Q: The target is a bacterial DUF4426 domain-containing protein.

Target sequence: MAFCNLAVSAHINGKEQPNKLYVHGSVLVYTMATEVNVSEAVPQGINSQILILNVTVKHVDGPMKGTCRPFEYVKEVNGRQYDQVTINIEGGQSSTVIVSYMG

Starting minibinder: DDDDNIKILEPKPMLDKKYDPPILKIRLKVKTKDGDEYNILMFGEGTEEEIDNPDKWDLFNDFVKAITGHRLSKKDIKKLKKLLKDAVKKQ

Folding the sequences together gives this model.
Amino acid sequence: MAFCNLAVSAHINGKEQPNKLYVHGSVLVYTMATEVNVSEAVPQGINSQILILNVTVKHVDGPMKGTCRPFEYVKEVNGRQYDQVTINIEGGQSSTVIVSYMG
Amino acid sequence: DDDDNIKILEPKPMLDKKYDPPILKIRLKVKTKDGDEYNILMFGEGTEEEIDNPDKWDLFNDFVKAITGHRLSKKDIKKLKKLLKDAVKKQ
Repeated sequence: MAFCNLAVSAHINGKEQPNKLYVHGSVLVYTMATEVNVSEAVPQGINSQILILNVTVKHVDGPMKGTCRPFEYVKEVNGRQYDQVTINIEGGQSSTVIVSYMG
Repeated sequence: DDDDNIKILEPKPMLDKKYDPPILKIRLKVKTKDGDEYNILMFGEGTEEEIDNPDKWDLFNDFVKAITGHRLSKKDIKKLKKLLKDAVKKQ
């Protein structure tokens, strides 16, 4: 129950080669031992301009301390390859963020 | 105000009442002095208690700084708080 239940942003650095997509997020976890992992969904969707990421939040018993756990995904891309990133949190929530392009 | 390293464009709140308490979504576009624009999506509990919680805003501002290199001003946070409270009252 925190303001940072999920925060997410995505941008492509088009000023450098190779171009890279950076996806930054923050998710609330309740133990310091809880594992947060990010991977590309398999299969992806039918829209090739939307990258779908799965964020798994695996509860691990440990020191009870609610915290906002950062996560990051970095991928080589070609220019404006993606205009949206969809984040699926294990256990239900799905959110789509617009990709910012830095040219 | 002299805090012009970053500014908020087009803040869009939405309240999802399918949940109890409701989930408050806000889509932000922020622009830095260098001309870079960032799209940020944020979720939180849609109650005035959470909207008024200064620790939660500090955490959000840490996130903004990590992404953009800049923190939102106190003035901008105050504007966002008002916008979110208005969205909760209307819904």

A: All structures and binding effects here are computed estimates, untested by experiment.

Q: The first round makes Y38N and E50W in the binder. Claim: this variant binds better than the starting design. Agree or disagree?

A: Disagree; it is predicted to bind far worse. Binder Y38 rests against target H11 and M102, while E50 only grazes target M1, A2 and F3. The variant has no reliable pose. Losing the aromatic ring may matter, but so may the bulky tryptophan. The starting design remains the incumbent, the best so far.

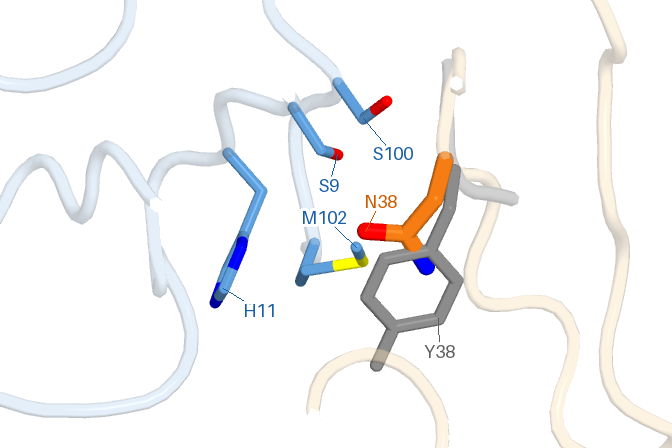
Y38N laid onto the earlier pose, with the old side chain gray, the new one orange, and target S9, H11, S100 and M102 blue. Here and below, any dashes link polar atoms that lie close in one sampled model; only those that persist from model to model count as bonds in the text.

Q: Is I40D with E50R something I'd regret ordering?

A: Probably; predicted binding gets far worse, with no dependable pose. Binder I40 hardly touches target V8 and S9, and E50 is also peripheral. Aspartate suits strands poorly and might disturb the one carrying position 40, though neither edit is isolated.

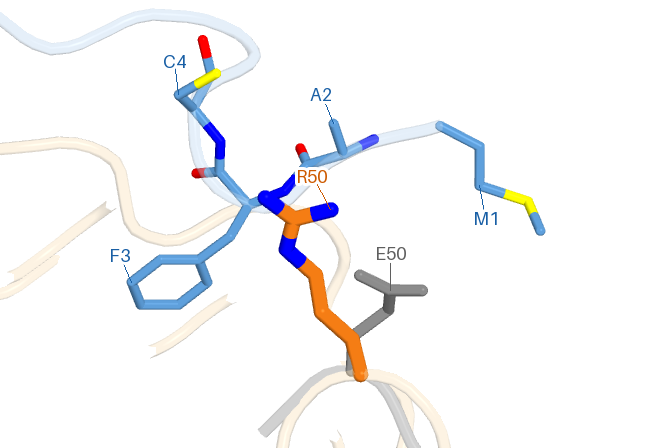
E50R laid onto the earlier pose, near target M1, A2, F3 and C4.

Q: Choose one label for R27A with L41I: beneficial, detrimental or neutral.

A: Neutral, by prediction, so the incumbent stays. Binder position 27 loses only a glancing contact with target T96 to I98. I41 keeps leucine's backbone hydrogen bond with target V8 and adds contact with V97, so strand pairing survives this conservative swap.

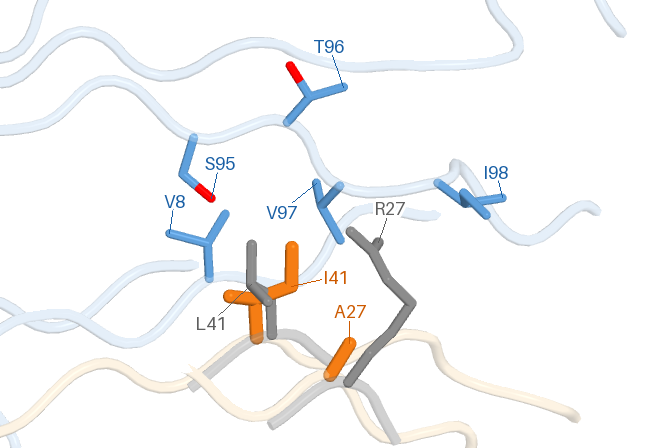
L41I and R27A with target V8, S95, T96, V97 and I98.

Q: Claim: E50I binds better than the incumbent. Agree?

A: Disagree; the two are predicted to be about equal. In the binder's first helix, isoleucine settles against target M1 and A2, which glutamate only brushes. Extra contact at a chain end may be worth little.

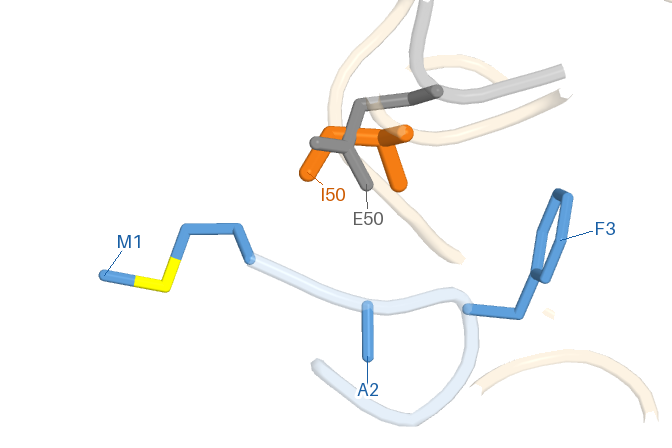
E50I with target M1, A2 and F3.

Q: Would I regret ordering G44A?

A: Not really; predicted binding is essentially unchanged. Glycine, in the binder's pairing strand, skims target A2 and F3. Alanine's methyl group reaches F3, apparently too small a gain to displace the incumbent.

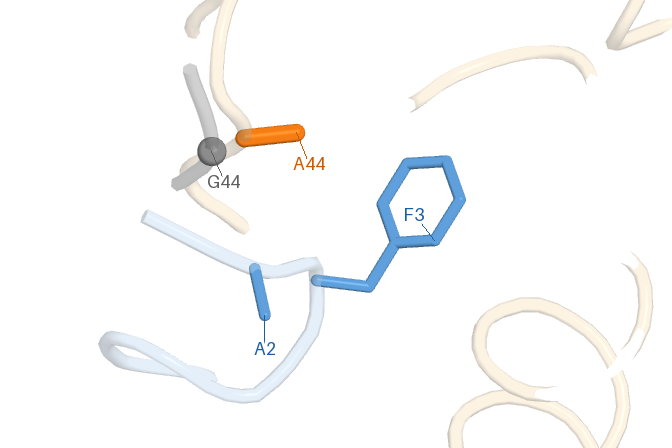
G44A with target A2 and F3.

Q: Which label fits F43I?

A: Beneficial in the prediction, making it the new incumbent. Binder F43 pairs its backbone with target L6 and lies against L6 and S95. Isoleucine gives up S95, keeps both interactions with L6 and adds backbone bonding with target N5. Binder E50 also gains a hydrogen bond to target F3's backbone. Beta-branched side chains favor strands, which may explain the longer pairing.

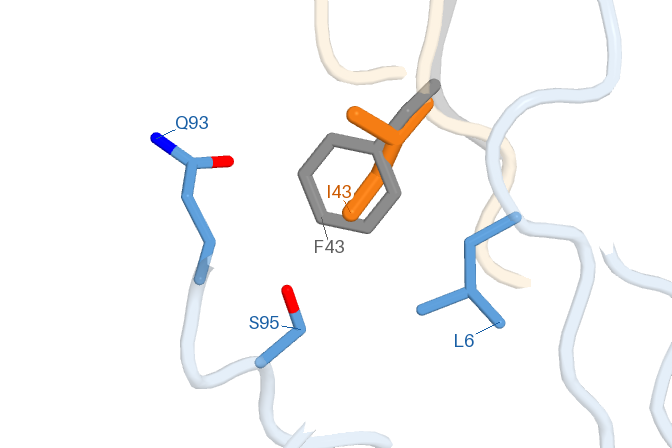
F43I with target L6, Q93 and S95.

Q: Claim: N39H improves on the incumbent. Agree?

A: Disagree; it is predicted to bind far worse and finds no trustworthy pose. Binder N39 hydrogen-bonds through its backbone to target S9 and S100, bonds to S100 through its side chain too, and touches I98. The larger histidine ring probably cannot fit this network as the compact amide does.

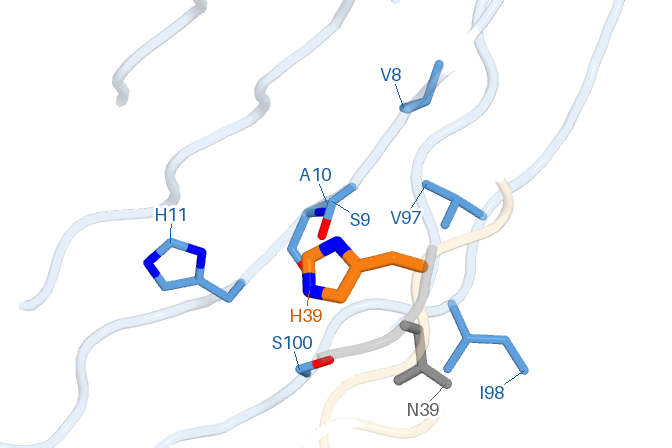
N39H laid onto the earlier pose, amid target V8 to H11, V97, I98 and S100.

Q: Would I regret G44L?

A: Probably; predicted binding gets worse. Glycine has only faint contact with target A2, F3 and N5, whereas leucine presses on N5. Binder K25 and K56 gain hydrogen bonds, but I43 loses its pairing with target N5, and binder Y38 and M42 lose target H11 and F3, respectively. The bulk seems to nudge the strand out of place.

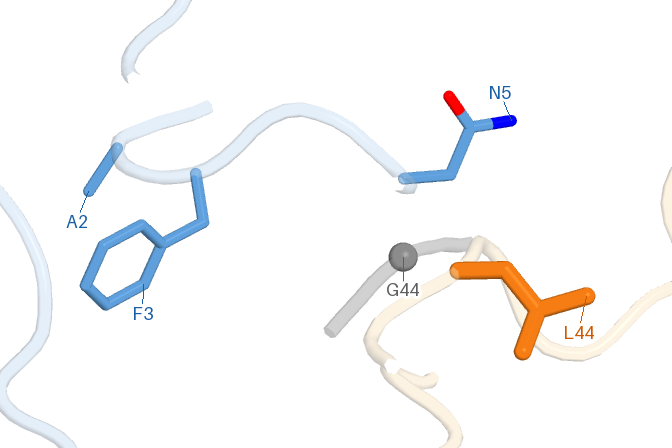
G44L with target A2, F3 and N5.

Q: What label does G44A get, now that the incumbent carries I43?

A: Neutral again, as predicted, and it is not kept. Alanine grazes target C4 and N5, while binder E50 and W57 lose their contacts with target F3. Position 44 seems to have room for a methyl group without profiting from it.

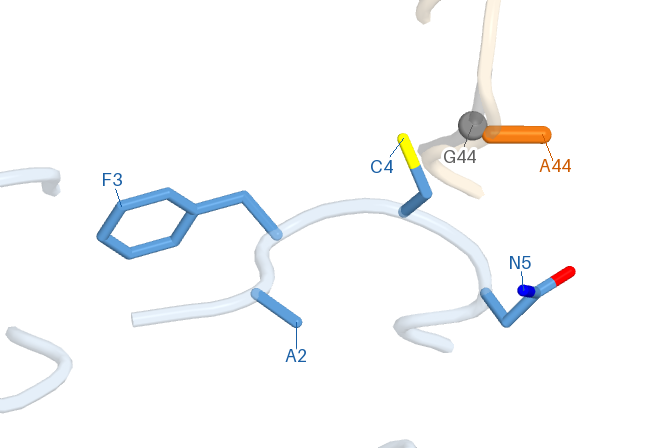
G44A with target A2, F3, C4 and N5.

Q: Claim: I40H with W57Y makes a better binder. Agree?

A: Disagree; predicted binding is far worse, and no credible pose emerges. Binder I40 only skims target V8 and S9, while W57, in the second helix, leans on target F3. A more polar residue in the strand or a smaller ring beside F3 could be responsible.

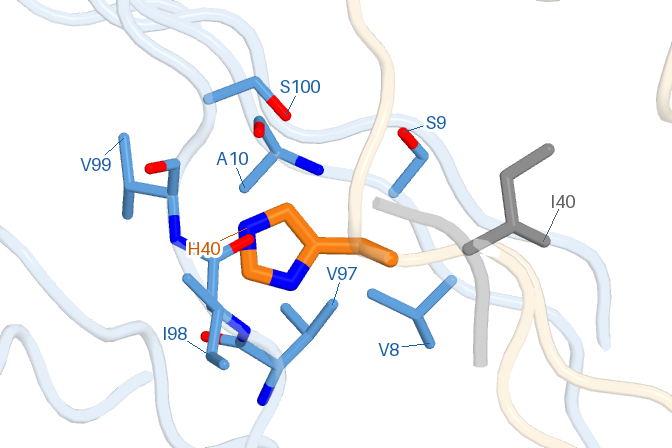
I40H laid onto the earlier pose, near target V8 to A10 and V97 to S100.

Q: Is E50R with K56E an order I'd regret?

A: No, predicted binding improves, and both edits enter the incumbent. Binder position 50 trades its hydrogen bond to target F3 for contact with A2. E56 keeps lysine's contacts with A2 and F3 and adds hydrogen bonds to the M1 and A2 backbone. Binder E45 now pairs with A2 and I26 reaches F3, though F63 loses target S26.

A carboxylate may suit the backbone NH groups at the target's N-terminus, but neither edit can claim the credit alone. Since R50 is acceptable here, I40D looks the likelier culprit in round two.

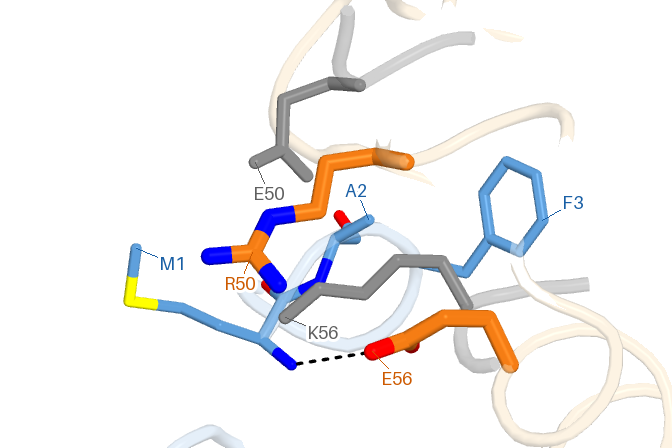
K56E and E50R with target M1, A2 and F3.

Q: Choose a label for R27S with Y38P.

A: Detrimental, by a large predicted margin. Serine loses binder R27's hydrogen bond to target T96's backbone. Proline gives up Y38's contacts with target H11 and M102, only brushing S9 and S100, and new hydrogen bonds to target F3 do not compensate. Proline also lacks a backbone NH for strand pairing. Suspicion falls on it because R27A was tolerated, albeit in an earlier design.

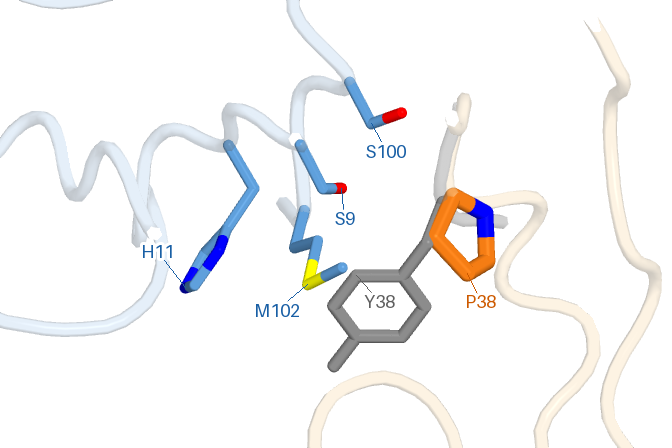
Y38P with target S9, H11, S100 and M102.

Q: Claim: L59A beats the incumbent. Agree?

A: Disagree; predicted binding is about equal, so leucine stays. Either side chain makes only slight contact with target C68, suggesting little depends on it. Binder E45 and E56 lose bonds to target A2 and M1, and R50 shifts from A2 to M1, without evident cost.

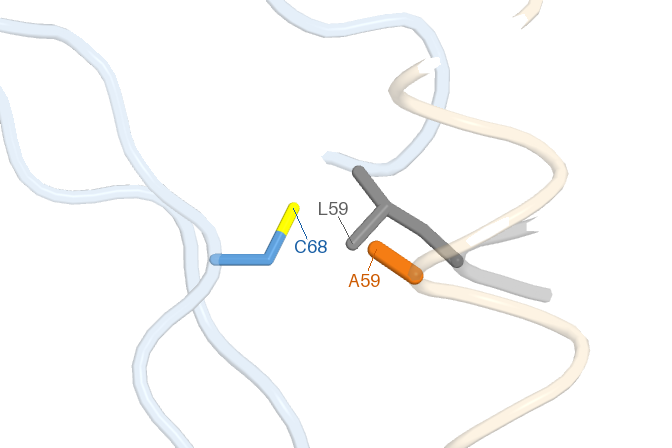
L59A with target C68.

Q: Would I regret I67A?

A: No, it improves predicted binding and becomes the incumbent. In the binder's second helix, isoleucine touches target S9 and H24, while alanine retains only H24. Nearby binder F63 gains target S9 and S26, and E56 bonds to target F3's backbone. A small, helix-friendly residue may let F63 seat more fully.

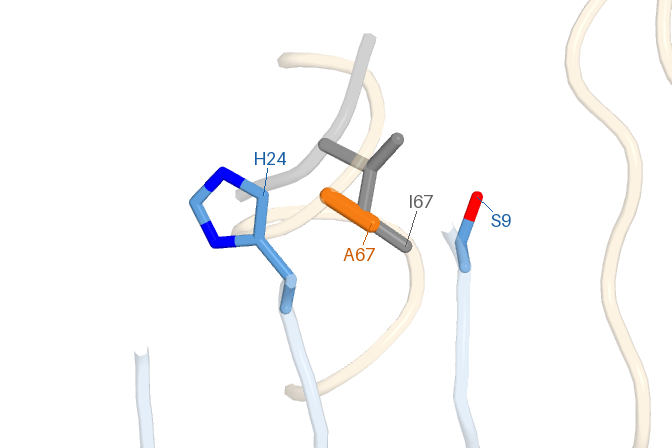
I67A with target S9 and H24.

Q: What label goes on L41E with F63S?

A: Detrimental, with predicted binding far worse. Binder F63 spreads across target A7 to S9 and H24 to S26, whereas serine offers only a hydrogen bond to S26. E41 keeps the backbone pairing with target V8 and touches V97, but loses side-chain contact with V8. Binder R27 and A67 also lose their contacts. Removing the broad ring and placing a charge beside valine could both hurt.

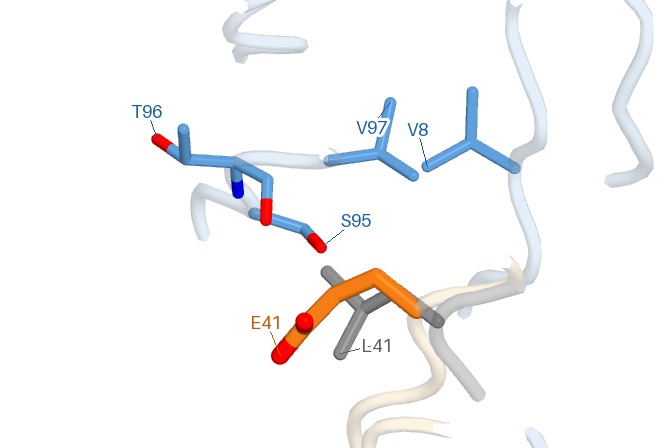
L41E with target V8, S95, T96 and V97.

Q: Claim: R50L with A67Y binds better than the incumbent. Agree?

A: Disagree; it is predicted to bind far worse. Binder R50 lies against target F3, while leucine just brushes M1 and A2. Y67 keeps alanine's contact with target H24 and adds packing and hydrogen bonds along S9 to H11, but binder Y38 loses H11. Tyrosine may crowd a site that prefers something small, though R50L could share the blame. More contacts need not mean better binding.

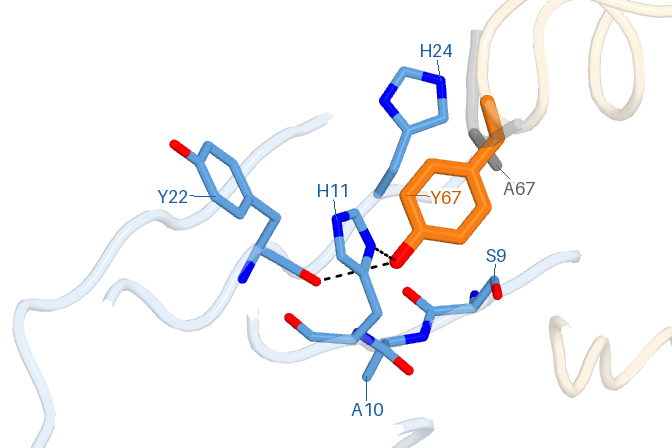
A67Y with target S9, A10, H11, Y22 and H24.

Q: Would I regret I40L?

A: Not really; predicted binding is about the same, and the incumbent stands. Both side chains merely graze target V8 and S9. Binder L41, I43 and F63 lose packing with target V97, L6 and H24, respectively, and the contacts don't explain why that costs so little. Tolerance of leucine fits a hydrophobic role in supporting the binder's fold.

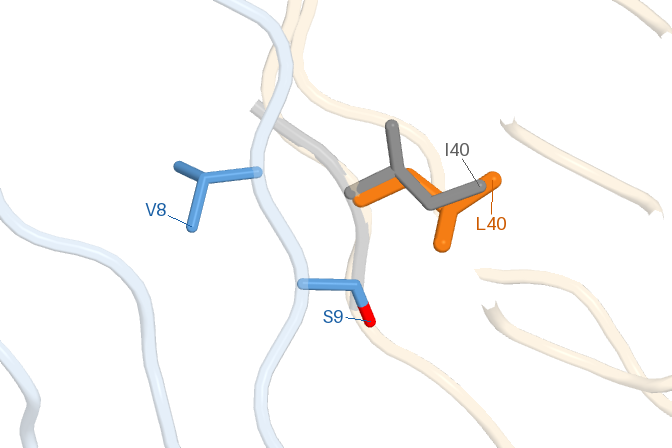
I40L with target V8 and S9.

Q: Which design comes out best overall?

A: The one carrying F43I, E50R, K56E and I67A. It is predicted to bind far better than the start, with a confidently modeled interface.

Final sequence: DDDDNIKILEPKPMLDKKYDPPILKIRLKVKTKDGDEYNILMIGEGTEERIDNPDEWDLFNDFVKAATGHRLSKKDIKKLKKLLKDAVKKQ

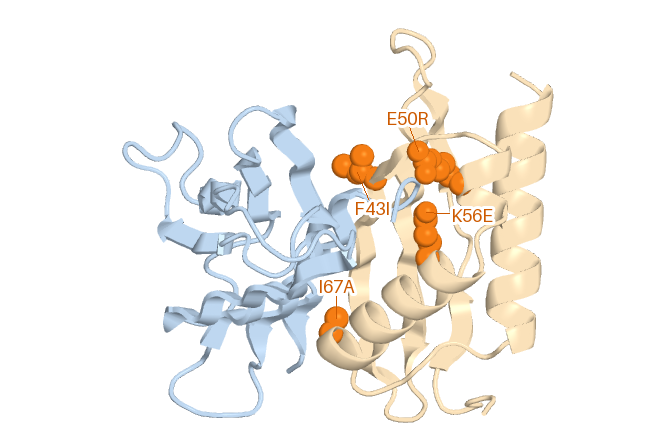
The final complex, with the target pale blue, the binder pale orange and side chains that differ from the start as orange spheres.

Q: What does this target want from a binder?

A: The predictions favor a strand that pairs with its backbone, binder L41 with target V8 and I43 with N5 and L6. They favor asparagine at binder position 39 beside target S9 and S100, leucine or isoleucine at 41, isoleucine over phenylalanine at 43, and glycine or alanine at 44. Evidence from paired edits also supports tyrosine at 38 against target H11 and M102, and a hydrophobic residue at 40.

In the binder's helices, they favor phenylalanine at 63 across target A7 to S9 and H24 to S26, with a small alanine at 67. Binder R50 and E56, favored as a pair, join W57 around target F3.

Avoid histidine at binder position 39 and bulk at 44. With less certainty, because these changes came in pairs, the predictions also disfavor shrinking the rings at 38, 57 or 63, proline at 38, polar or charged residues at 40 and 41, and a large ring at 67.